User: A methionine at the very start of the target, a PB1 domain-containing protein from Heteroscleromorpha, lies in the site this antibody Fv faces.

Target sequence: MSLIVKASLYGNWGRPEPLETRRFSIDQEVATSFTYLTQKLAQVFSNLEADKIIVTYADADGDKVTISTDDELTEALSQFDGTIFRIAIKSKLIANYYA

Starting Fv: VH: QVQLQQPGSELVRPGASVKLSCKASGYTDKFAVFHWVKQRPGQGLEWIGNIIRFRGRTNYNEKFKRKATLTVDTSSNTAYMELSSLTSEDSAVYFCTVIHKGYWGQGTSVTVSS VL: DVVMTQTPLSLPVSLGDQASISCRSSQSLVDDDGDNLLHWYLQKPGQSPKLLIYKASNRASGVPDRFSGSGSGTDFTLKISRVEAEDLGVYFCSQVLKLPYTFGGGTKLEIK

How should I read the trials?

Advisor: All structures and outcomes here are computed, and none is measured. H: and L: mark the antibody's heavy and light chains, each numbered sequentially; unprefixed residues are the target's. Each trial is compared with the template, the best design so far.

User: What do H:T28N and H:F54L do together?

Advisor: H:T28 grazes M1, and H:F54 rests on helix residues T74, L77 and S78. The pair is inferior by the score. Leucine keeps those helix contacts and H:N28 brushes Q28, but H:D29 loses its hydrogen bond to Q28, a possible cause.

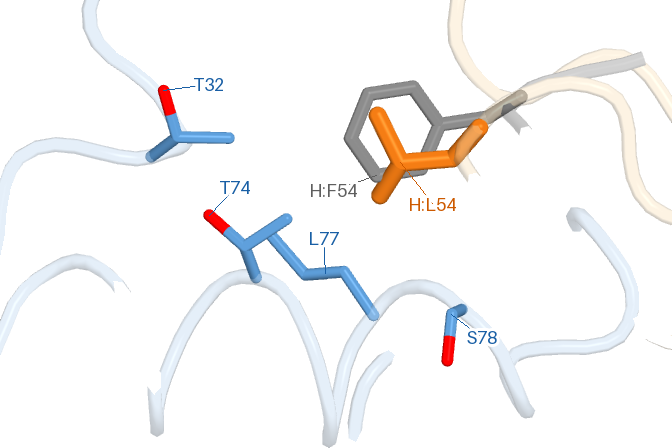
H:F54L beside T74, L77 and S78, with the old side chain gray, the new orange and the target's residues blue. The close-ups each come from a single predicted structure, whose polar contacts are dashed; the text goes by what most predictions agree on, which may be fewer bonds.

User: And H:F54L paired with H:D29F?

Advisor: H:D29, in CDR-H1, touches M1 and hydrogen-bonds to Q28. This design is superior by the score and becomes the template. H:F29 spreads across M1, S2, L3 and Q28, while H:L54 holds the helix. A ring probably suits this partly hydrophobic patch better than a charge, though neither substitution is tested alone.

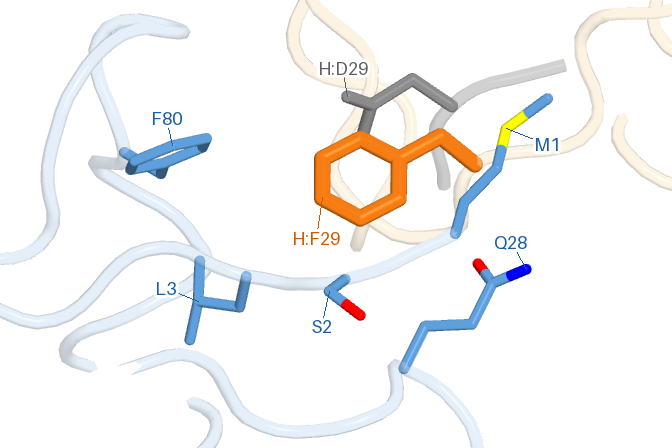
H:D29F with M1, S2, L3 and Q28.

User: What about H:Y27R?

Advisor: H:Y27 lies against M1. By the score, arginine is far inferior. No reliable complex is predicted, perhaps because methionine's nonpolar side chain favors a ring over a charged neighbor.

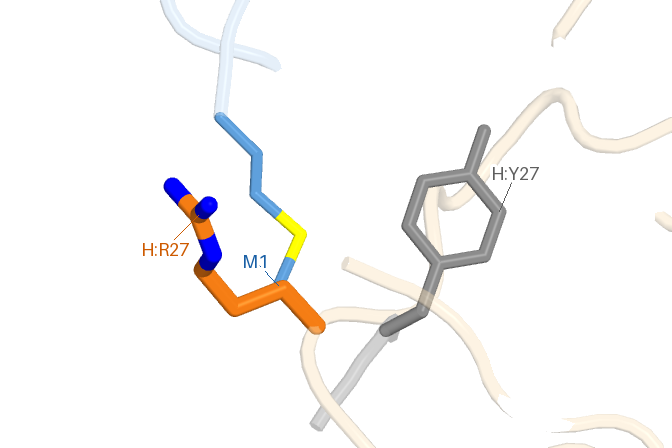
H:Y27R next to M1.

User: Suppose H:F29D comes with H:G102N?

Advisor: H:F29 covers M1 through L3 and Q28; H:G102 has no consistent contact. The result is far inferior. Aspartate only skims Q28, and H:N102 also stays off the target. Lost packing is the likely cost, although an indirect effect of replacing glycine remains possible.

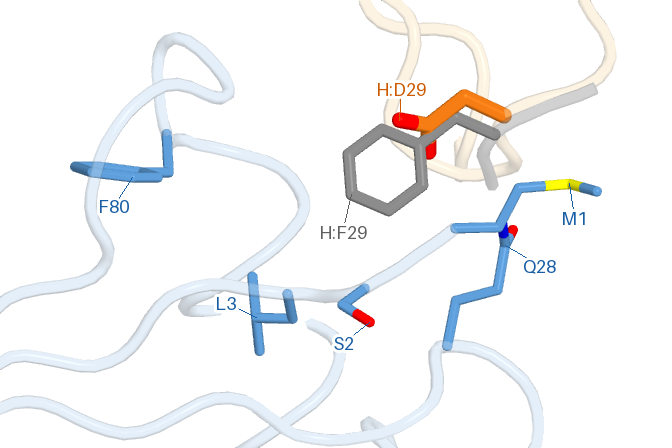
H:F29D near M1, S2, L3 and Q28.

User: How do H:F29G and H:L54G fare?

Advisor: These remove the side chains on the N-terminal patch and the helix. The score puts the variant far below the template, and its placement is uncertain. Glycine presumably leaves both surfaces uncovered and loosens the loops.

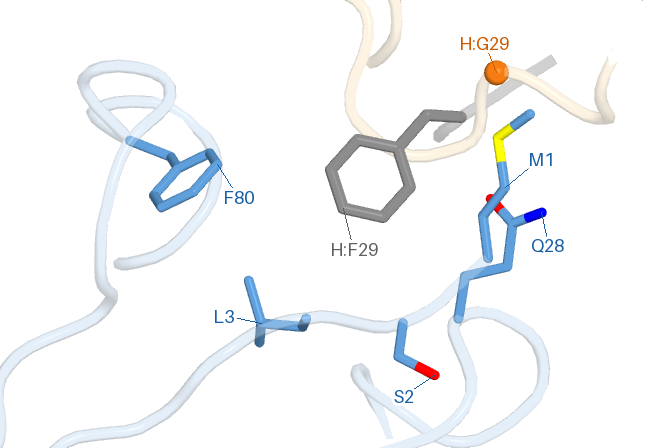
H:F29G overlaid on the template's pose, with M1, S2, L3 and Q28.

User: What if H:L54G accompanies L:D31E?

Advisor: H:L54 contacts T74, L77 and S78, and L:D31 forms a salt bridge with R86. This combination is far inferior, with no dependable structure. Glutamate preserves the charge, which casts suspicion on the missing leucine, but its extra length could also matter.

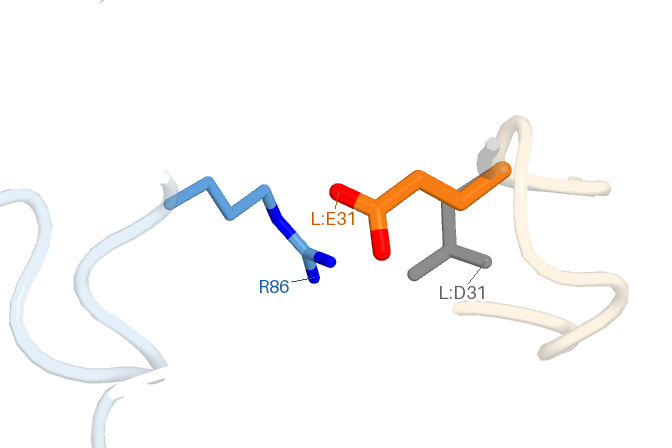
L:D31E overlaid on the template's pose, beside R86.

User: What happens with H:I52A?

Advisor: H:I52, in CDR-H2, presses against S78 and Q79. Alanine proves superior by the score and is carried forward. It hardly reaches S78, but H:F31 gains L3, H:V33 gains D81 and H:K30 hydrogen-bonds to T32, while contacts with F80, G82 and T83 drop away. The smaller side chain may let neighboring residues settle more comfortably.

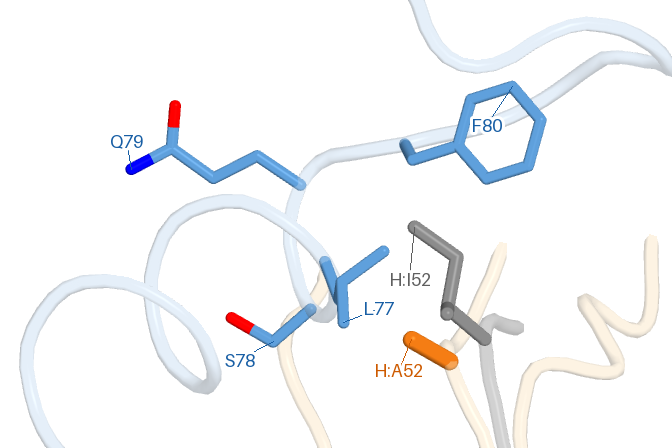
H:I52A near L77, S78, Q79 and F80.

User: How about H:T28N with L:D33W?

Advisor: H:T28 now brushes Q28, and L:D33 makes salt bridges with K6 and R86. The pair is superior, so both enter the template. H:N28 makes a backbone hydrogen bond to Q28, L:W33 lies against R86, and L:D35 picks up a salt bridge to that arginine. An aromatic face and a nearby acid plausibly suit arginine well. Credit cannot be divided, especially since H:T28N also appears in an inferior pair.

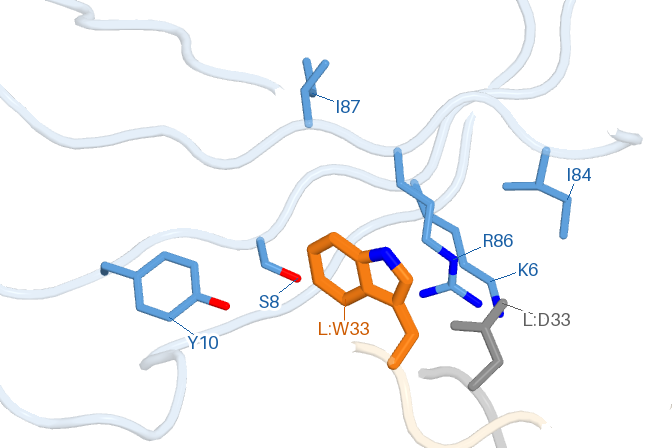
L:D33W with K6 and R86.

User: What follows from H:L54K and L:D35E?

Advisor: H:L54 sits on the helix, and L:D35 pairs with R86. By the score this is far inferior, and the model cannot place the antibody with confidence. Lysine may put a charge against nonpolar L77, or glutamate may misalign the salt bridge.

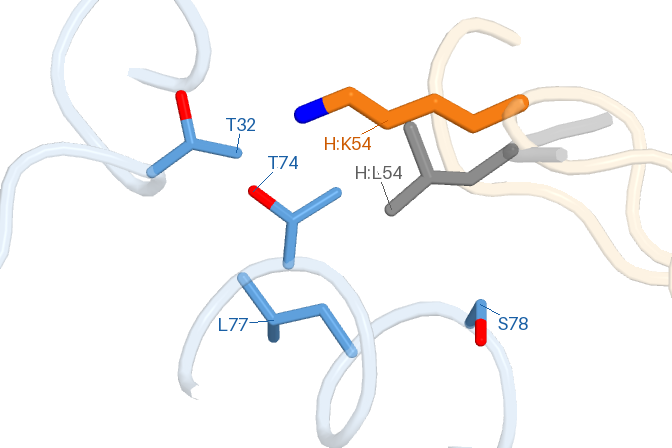
H:L54K overlaid on the template's pose, with T74, L77 and S78.

User: And H:F31Y plus H:R55A?

Advisor: H:F31 nestles among L3, Q28, A31, T32 and L77. H:R55 bridges to D71 and E75 and touches T74 and S78. The variant comes out far inferior, without a trustworthy pose. Burying a hydroxyl and removing two salt bridges are both plausible penalties.

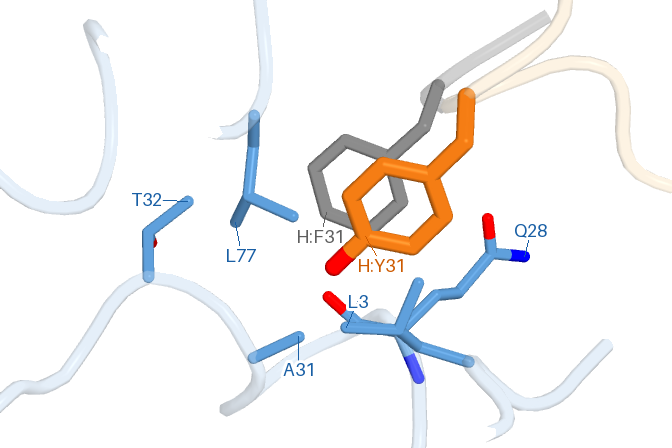
H:F31Y overlaid on the template's pose, among L3, Q28, A31, T32 and L77.

User: What about H:F31W with H:R57S?

Advisor: H:F31 occupies that same pocket, while H:R57 pairs with E75 and touches Q79. The outcome is far inferior by the score. No convincing arrangement emerges; tryptophan may be too bulky, and serine cannot replace arginine's charge.

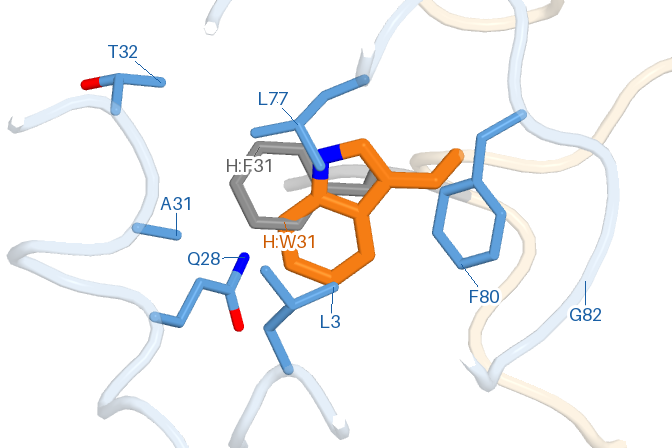
H:F31W among L3, Q28, A31, T32 and L77.

User: What do H:H35Y and H:H100Y change?

Advisor: Both histidines hydrogen-bond to loop residue D81, and H:H100 also packs against D81 and G82. The double tyrosine design is far inferior. Its binding mode is unresolved, possibly because larger rings cannot fit the hydrogen-bond geometry around D81.

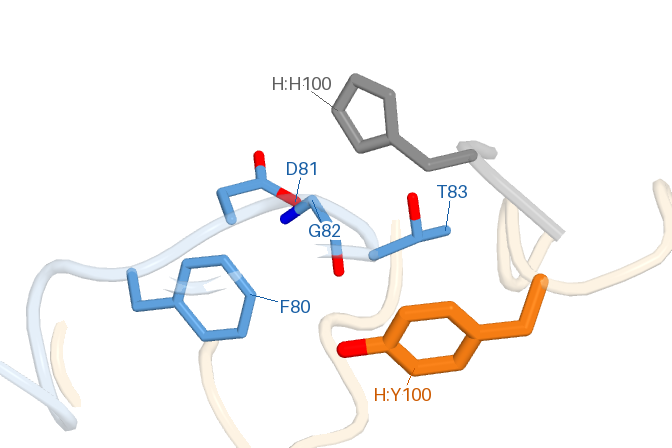
H:H100Y overlaid on the template's pose, beside F80, D81, G82 and T83.

User: How does H:A52K do with H:L54F?

Advisor: H:A52 grazes S78, and H:L54 covers T74, L77 and S78. Together the substitutions are inferior by the score. Lysine reaches Q79 and F80 and phenylalanine adds T32, yet H:H35 and H:N50 lose their hydrogen bonds to D81. The added bulk probably disturbs that polar network.

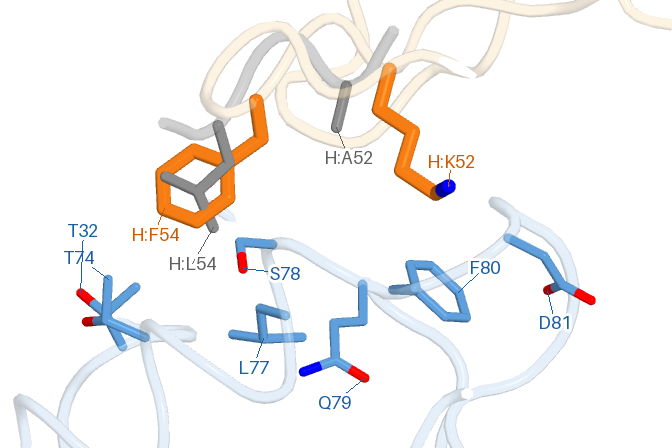
H:A52K and H:L54F with T32, T74, L77, S78, Q79, F80 and D81.

User: Suppose H:F29D and L:W33D restore two starting aspartates?

Advisor: H:F29 spans the N-terminal patch, and L:W33 rests on R86. The reversal is far inferior. H:D29 retains only M1. L:D33 regains its bridges to K6 and R86, but L:D35 loses R86 and L:Y101 loses its hydrogen bond to D81. The restored bridges apparently cannot offset these losses.

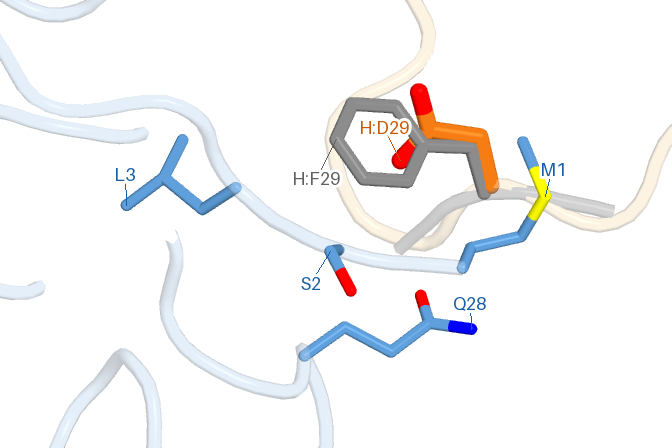
H:F29D with M1, S2, L3 and Q28.

User: What does H:Y27E do?

Advisor: H:Y27 still leans on M1. Glutamate is far inferior by the score. It touches M1 too, but H:F29 loses M1 and S2, and H:N28 loses its bond to Q28. Since both charges fare badly here, the ring likely helps position the loop.

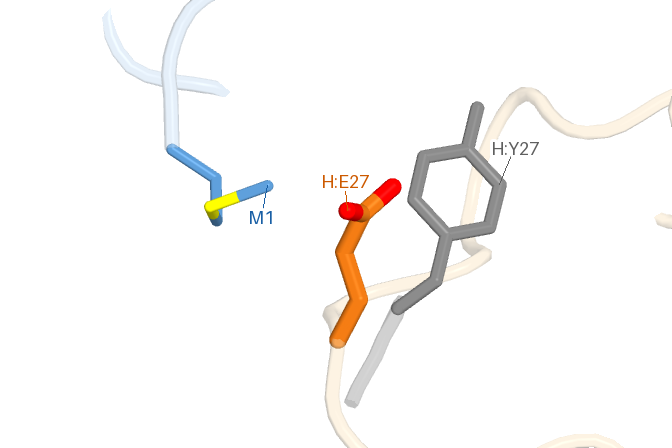
H:Y27E beside M1.

User: And H:F29I with H:K30F?

Advisor: H:F29 contacts M1, S2, L3 and Q28, and H:K30 makes a backbone hydrogen bond to Q28. The score rates this pair far inferior. Isoleucine has no lasting contact, H:F30 lies on Q28 and T32, and the backbone bonds to Q28 disappear. Hydrophobicity alone seems insufficient, though the ring at H:30 may itself displace the loop.

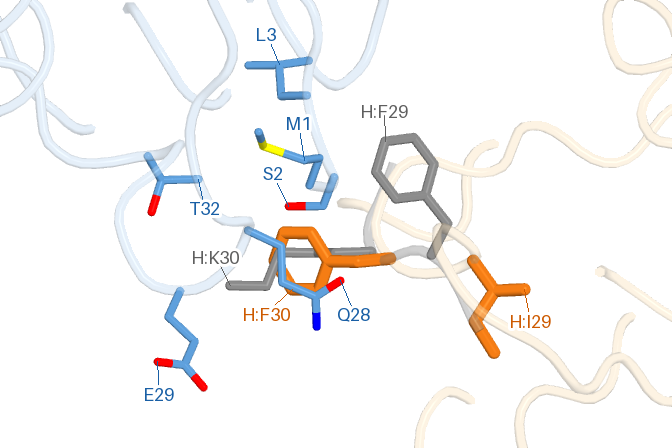
H:F29I and H:K30F with M1, S2, L3, Q28 and T32.

User: What about H:R55S?

Advisor: H:R55 forms salt bridges with D71 and E75 and lies along T74 and S78. Serine is inferior by the score. It merely brushes S78, suggesting that this acidic helix face favors a long, positive side chain.

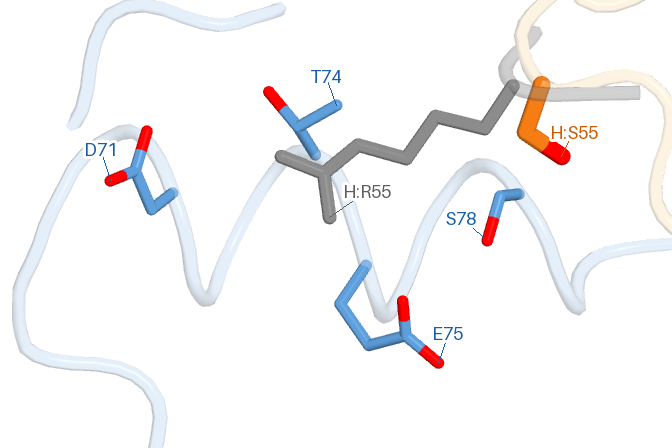
H:R55S near D71, T74, E75 and S78.

User: Which design is best overall, and what does this target want?

Advisor: The template carrying H:T28N, H:D29F, H:I52A, H:F54L and L:D33W is far superior to the start by the score, with a confidently predicted interface.

Final Fv: VH: QVQLQQPGSELVRPGASVKLSCKASGYNFKFAVFHWVKQRPGQGLEWIGNIARLRGRTNYNEKFKRKATLTVDTSSNTAYMELSSLTSEDSAVYFCTVIHKGYWGQGTSVTVSS VL: DVVMTQTPLSLPVSLGDQASISCRSSQSLVDDWGDNLLHWYLQKPGQSPKLLIYKASNRASGVPDRFSGSGSGTDFTLKISRVEAEDLGVYFCSQVLKLPYTFGGGTKLEIK

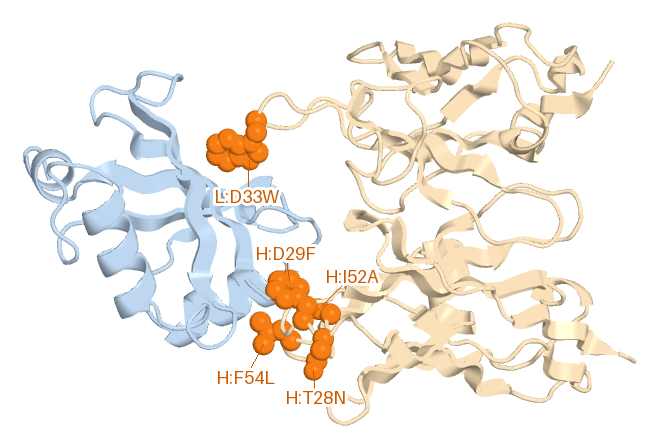
The final complex, target pale blue and binder pale orange, with side chains that differ from the start as orange spheres.

The predictions favor aromatic rings at H:27 and H:29 over the target's N-terminus, phenylalanine at H:31 between L3 and L77, and backbone hydrogen bonds to Q28. Along the helix, they favor a small residue at H:52, leucine at H:54, and arginines at H:55 and H:57 facing D71 and E75. D81 takes hydrogen bonds from H:H35, H:N50, H:H100 and L:Y101, while R86 is met by L:W33 and L:D35.

They argue against charge at H:27 and serine at H:55. Less certainly, because the evidence comes from paired substitutions, they disfavor losing the H:29 ring, enlarging H:31, placing glycine or lysine at H:54, and crowding the hydrogen bonds around D81.